Nanobody swaps against a spirochete DUF2442 domain

The starting design was a 117-residue nanobody that sat with all three CDRs against a DUF2442 domain-containing protein from an unclassified Spirochaetota organism. Every complex here was modeled, so structures and binding outcomes alike are predictions, not measurements.

Target: MLKIKDIKWVNGYKIKVLFDGNNEKICDLSDFLEKGDFVELKDISLFKQFRNTGLSIEWPNELDLSSDTLFYIGN

Starting nanobody: QVQLQESGGGLVQPGGSLRLSCAASGFISKSAEFRWYRQAPGEEREFVAFINNGFGITNYADSVKGRFTISRDNGKNTLYLQMNSLKPEDTAVYFCVATLRRSRHSWGQGTQVTVSS

Structure prediction before any mutation:
Amino acid sequence: MLKIKDIKWVNGYKIKVLFDGNNEKICDLSDFLEKGDFVELKDISLFKQFRNTGLSIEWPNELDLSSDTLFYIGN
Amino acid sequence: QVQLQESGGGLVQPGGSLRLSCAASGFISKSAEFRWYRQAPGEEREFVAFINNGFGITNYADSVKGRFTISRDNGKNTLYLQMNSLKPEDTAVYFCVATLRRSRHSWGQGTQVTVSS
């Protein structure tokens, strides 16, 4: 799995993910917030409380997305 | 505490088809991801297919694109791998893998697929 070097909030539900090897992608998570447990992240203050686990992004409500998922959805 | 049990392996002729199943039990989050890996005798484990459960994102190894399809049962913790146009080089033990929080992997026991005349 790709290592995540850094994650920064951009605006709205977009984050910028710096992967190992200086690969950088913008991930728009808006569509992921339409269903299931991820709906809770529509609260933008909760959304912004993410942390980098090295191989995933994680939120305080115990939701996460793997580095592979972020890589596949990022531009 | 995710437990994975593969089934559906067996002996099949070249050009044939098999459908592998993976029953997952225990804690499964909405962000759960599933993978199939395979291992031929004397080789390293090889990535086969990926699905992100909630988002319909799939990815495949180049060697299986167009022949294999990963999918999931509606509302169930059951994962499938449909394998079509099987070749002798697809012979391997196939493993179901769940990716848990912080990208920890939980592995099934494996099911043998043998493609031979």

Numbering runs sequentially along each chain, not by an antibody scheme. The binder's CDR2 laid F50, F55 and I57 on a hydrophobic helical surface made of target F32, F38, Y72 and I73. In CDR1, E33 hydrogen-bonded to target S66 and T69, and R35 paired with target D68. CDR3 put R101 and R102 against the acidic stretch of target E58, E62 and D64. All swaps below were in the binder, and each mutant was compared with the parent, meaning the best design up to that point.

The first mutant combined G54→M in CDR2 with T99→Y and H105→Y in CDR3. G54 and T99 had no steady contacts, while H105 rested on target M1. The mutant was predicted to bind more avidly and became the parent. M54 reached target F38, Y99 hydrogen-bonded to target S56 and D64 while lying against D64 and S66, and Y105 stayed on target M1. Binder K30 also gained a salt bridge to target D37. Filling unused space probably helped, though no single swap can take the credit.

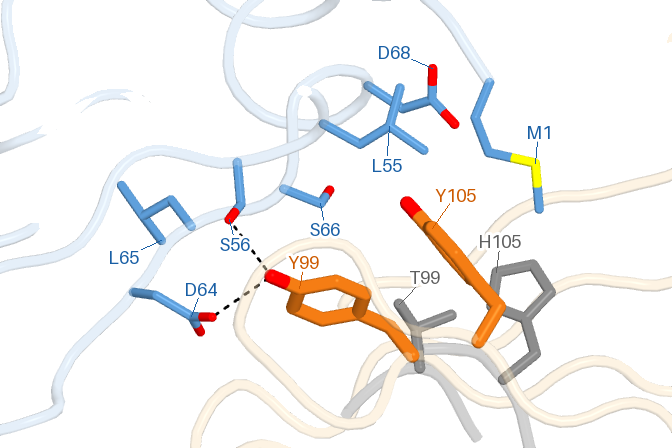
T99→Y and H105→Y near target M1, S56, D64 and S66, with old side chains gray, new ones orange and target residues blue. The close-ups each come from a single predicted structure, whose polar contacts are dashed; only those that persist from model to model count as bonds in the text.

Next came K30→R and F50→L, changing the lysine paired with target D37 and the ring on target Y72. The predicted verdict was a badly impaired binder, and the parent stayed. The model could not place this mutant reliably. Since arginine keeps the charge, I would suspect the lost ring first.

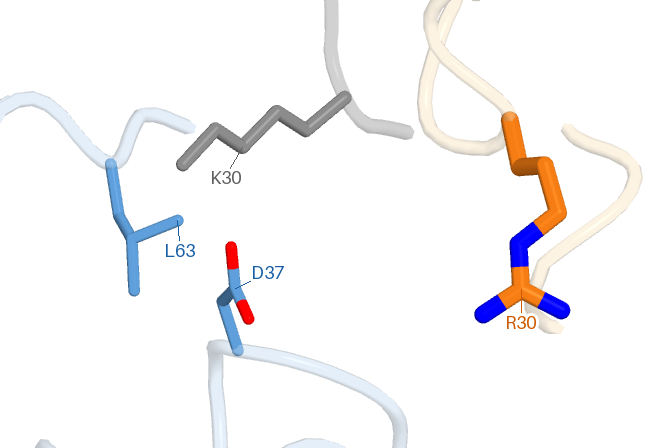
K30→R near target D37 and L63, with the mutant laid onto the parent's pose.

R35→L, M54→L and Y105→G went in together. R35 had paired with target D68 and touched M1, M54 lay on target F38, and Y105 on target M1. With these swaps, predicted binding weakened sharply, and they were dropped. No trustworthy pose emerged, but removing both a charge partner and a large ring could plausibly explain the loss.

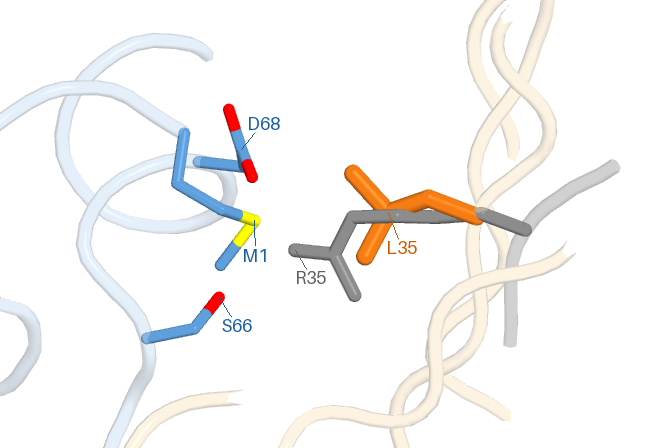
R35→L beside target M1, S66 and D68.

R35→K, F50→R and R101→K altered the residues facing target D68, Y72 and E62, respectively. Against the parent, they were predicted to leave a poorer binder and were not kept. The pose was again uncertain. The lysines preserved charge, so putting a charged group in place of F50 looked like the harshest change.

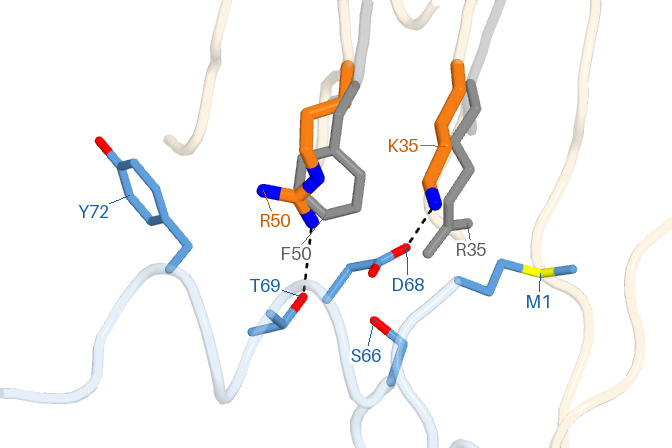
F50→R and R35→K near target D68, T69 and Y72.

K30→F and Y105→V replaced the partners of target D37 and M1. Set against the parent, this mutant was a weaker binder in the model and was discarded. F30 leaned on target K35 but could not form a salt bridge, and the short V105 had no lasting contact. Either loss could have mattered.

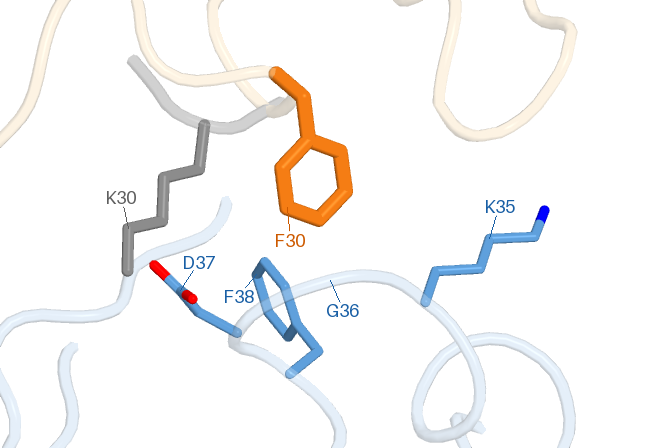
K30→F near target K35, D37 and F38, with the parent laid onto the mutant's pose.

S103→G removed a CDR3 side chain from a residue that hydrogen-bonded with target T53, L55 and S56. This mutant was expected to bind more avidly and became the parent. G103 kept only a backbone hydrogen bond to target S56, while binder I57 regained contact with target I73. The contacts do not explain the gain well; perhaps glycine let the loop settle with less strain.

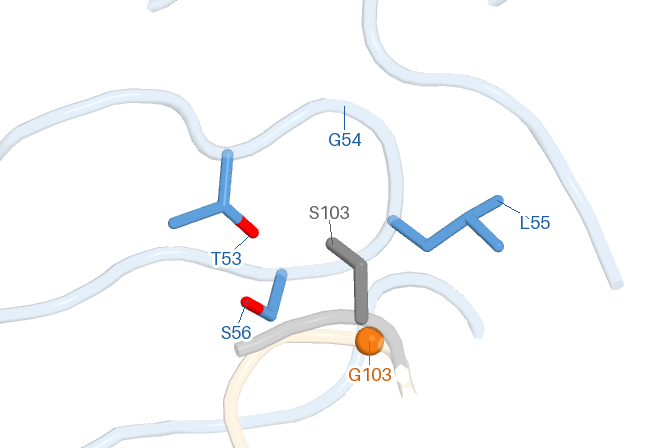
S103→G beside target T53, L55 and S56.

R101→G and R102→H followed. By now R101 only grazed target E62 and D64, whereas R102 had a salt bridge to target E58 and a backbone hydrogen bond to D64. The modeled verdict was an improved binder, and both swaps were carried forward. H102 kept the backbone bond, hydrogen-bonded to target E58 and lay against E62 and D64, while G101 hardly made contact. A compact polar ring may suit this acidic strand, although shedding a nearly idle arginine could also have helped.

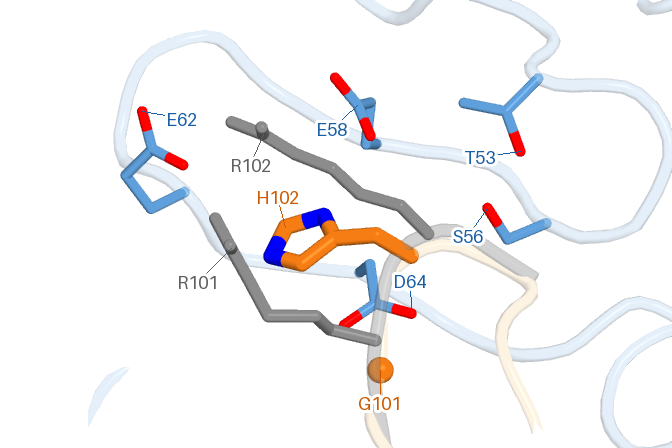
R102→H and R101→G near target E58, E62 and D64.

Then came E33→A, R35→Y and G103→L. E33 had hydrogen-bonded to target S66 and T69, R35 paired with target D68, and G103 bonded through its backbone to target S56. With these introduced, predicted binding fell steeply, so the parent stood. A33 only brushed its old partners, Y35 offered target D68 a neutral hydrogen bond, and L103 traded the backbone bond for packing on target T53 and L55. The added packing apparently could not pay for the lost polar contacts.

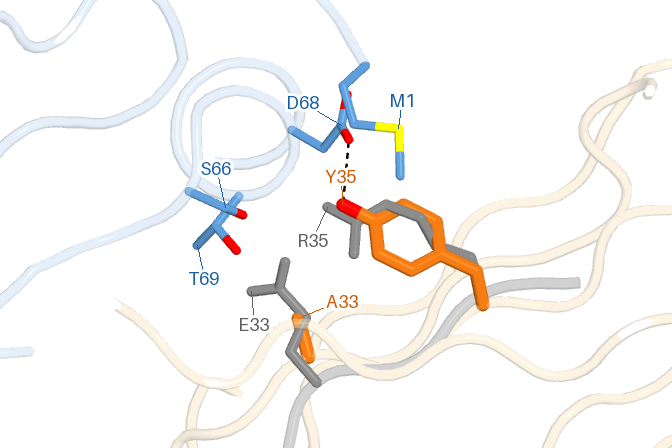
R35→Y and E33→A near target S66, D68 and T69.

E33→Q and Y99→N changed the glutamate on target S66 and T69 and the tyrosine on target D64 and S66. Against the parent, the pair was predicted to give a much poorer binder and was dropped. Both new amides still made hydrogen bonds, but the pose shifted. Binder F50 left target Y72, and the backbone bonds from H102 and G103 disappeared. The tyrosine's bulk or the glutamate's charge may have been holding the binder in register.

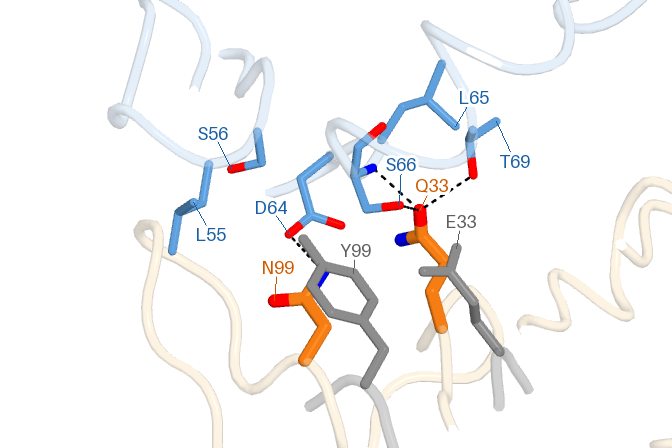
E33→Q and Y99→N near target D64, L65, S66 and T69.

S31→N in CDR1 and N53→F in CDR2 changed residues with no steady target contact. This mutant came out as a stronger predicted binder and took over as parent. N31 hydrogen-bonded to the backbone of target D64, while F53 still made no stable contact. The longer reach of asparagine is the visible explanation, but an indirect effect of F53 cannot be excluded.

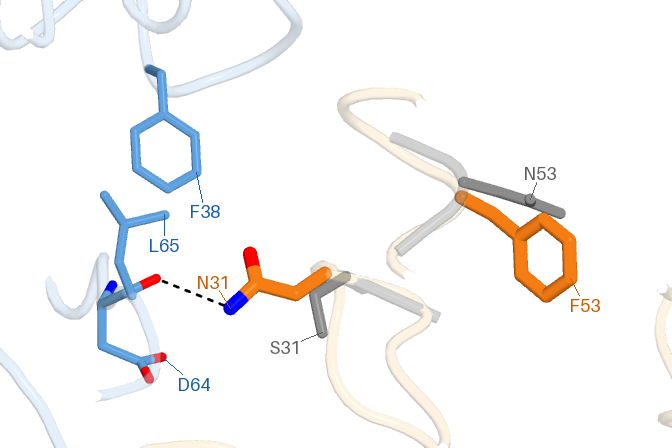
S31→N and N53→F with target F38, D64 and L65.

F50→S was tried alone, at a ring that now lay across target D68, T69 and Y72. The mutant was expected to bind far less avidly and was not kept. S50 lost touch with the target, and new contacts elsewhere, such as binder R35 to target S66, did not compensate. Serine was probably too small to cover this helix face.

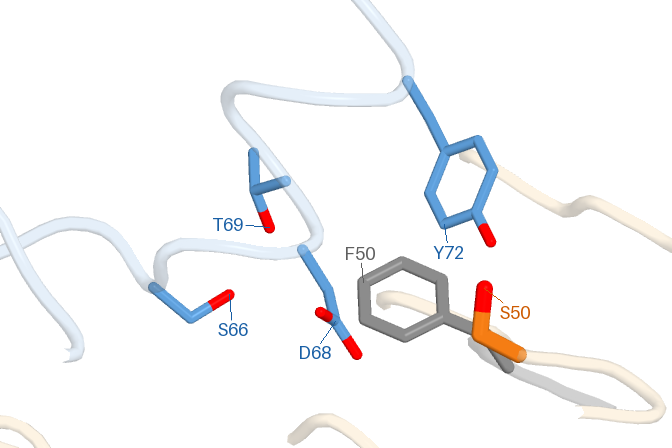
F50→S beside target D68, T69 and Y72.

G103→N put a side chain on the glycine whose backbone bonded to target S56. The predicted verdict was an impaired binder, leaving the parent in place. N103 touched target L55, but the backbone bond went, as did the salt bridge from binder K30 to target D37. Together with the serine and leucine results, this suggested that the loop fits best with no side chain here.

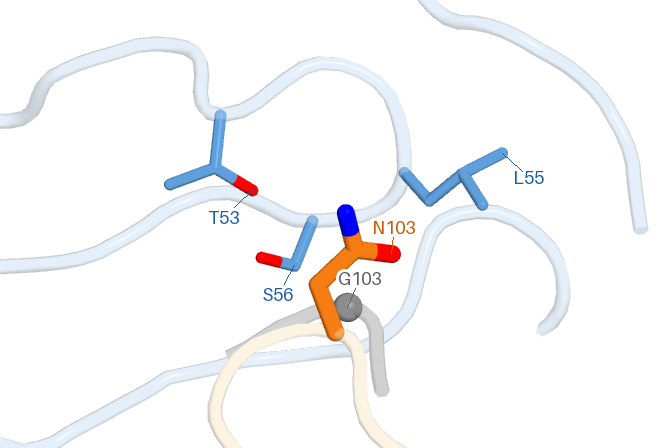
G103→N beside target T53, L55 and S56.

F50→M put a flexible hydrophobic chain in place of the ring on target D68, T69 and Y72. Once it was introduced, modeled binding dropped heavily, and the parent was retained. M50 reached only target D68. Hydrophobicity alone seemed insufficient without a broad, flat ring spanning the helix to Y72.

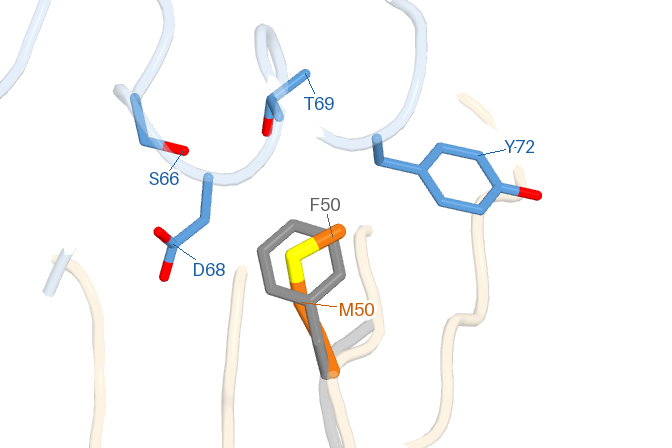
F50→M beside target D68, T69 and Y72.

F50→L, Y99→F and Y105→Q changed that same ring, the tyrosine hydrogen-bonded to target D64, and the tyrosine on target M1. Against the parent, they were predicted to make a far poorer binder and were discarded. L50, like methionine, touched only target D68. F99 packed widely but lacked the hydroxyl for target D64, and Q105 stayed on target M1. Losing F50 could account for the result by itself, so the other swaps are hard to judge.

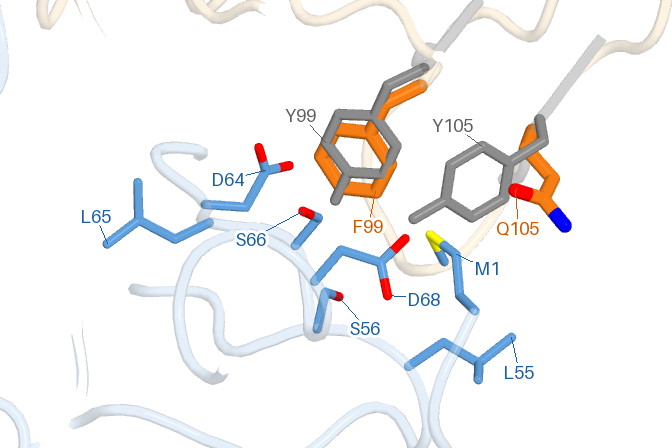
Y99→F and Y105→Q near target M1, S56, D64 and S66.

F55→V shortened a CDR2 residue nestled among target F32, K35, F38 and L65. Set against the parent, it was a weaker binder by prediction and was not adopted. V55 retained only target F32, and nearby binder I57 lost its contact there. Valine was likely too short to fill this largely hydrophobic patch.

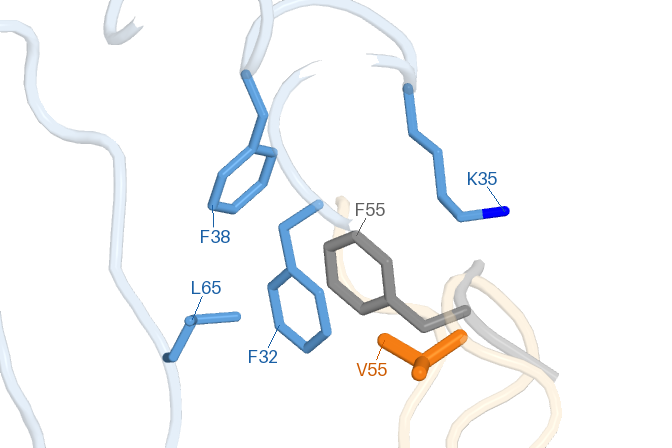
F55→V among target F32, K35, F38 and L65.

F55→L, Y99→K and H102→T changed the ring in that patch, the tyrosine on target D64 and S66, and the histidine on target E58, E62 and D64. The mutant was expected to bind much less avidly, and the parent stayed. L55 no longer reached target L65, K99 formed a salt bridge with target D64 but gave up the ring's packing, and T102 lost the hydrogen bond to target E58. Binder G103 also lost its bond to target S56. The new charge pair apparently did not make up for the poorer fit.

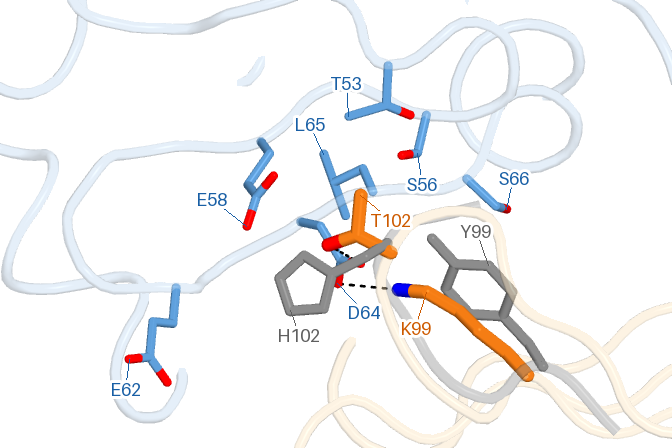
H102→T and Y99→K near target S56, E58, E62 and D64.

The best design overall carried S31→N, N53→F, G54→M, T99→Y, R101→G, R102→H, S103→G and H105→Y. It was predicted to bind far better than the start, with a confidently modeled interface.

Final nanobody: QVQLQESGGGLVQPGGSLRLSCAASGFISKNAEFRWYRQAPGEEREFVAFINFMFGITNYADSVKGRFTISRDNGKNTLYLQMNSLKPEDTAVYFCVAYLGHGRYSWGQGTQVTVSS

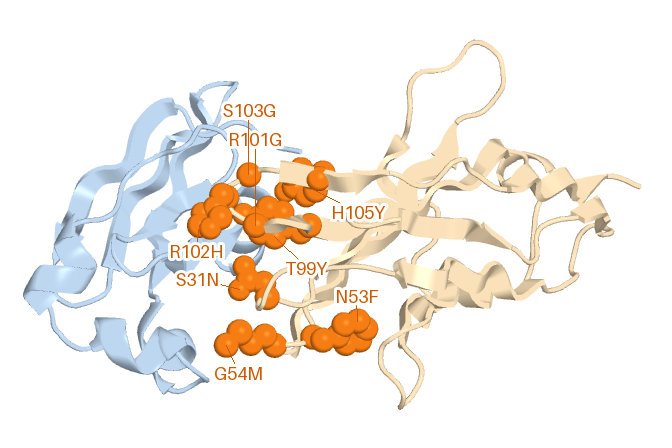
The final complex, with the target pale blue, the binder pale orange and side chains that differ from the start as orange spheres.

For this target, the predictions favored aromatic rings on the helical surface: binder F50 across target D68, T69 and Y72, and F55 among target F32, F38 and L65. They also favored glycine at binder position 103, with its backbone against target S56. Those preferences rest on single swaps and are the best supported.

On the evidence of combined swaps, the models also preferred binder M54 on target F38, Y105 on target M1, and the polar rings of Y99 and H102 along the acidic strand, with N31 reaching the backbone of target D64. They favored keeping binder K30 and R35 opposite target D37 and D68, and E33 on target S66 and T69. The changes they disfavored were replacing the interface rings with smaller or flexible side chains, adding bulk at 103, and assuming that an acidic surface always needs more positive charge.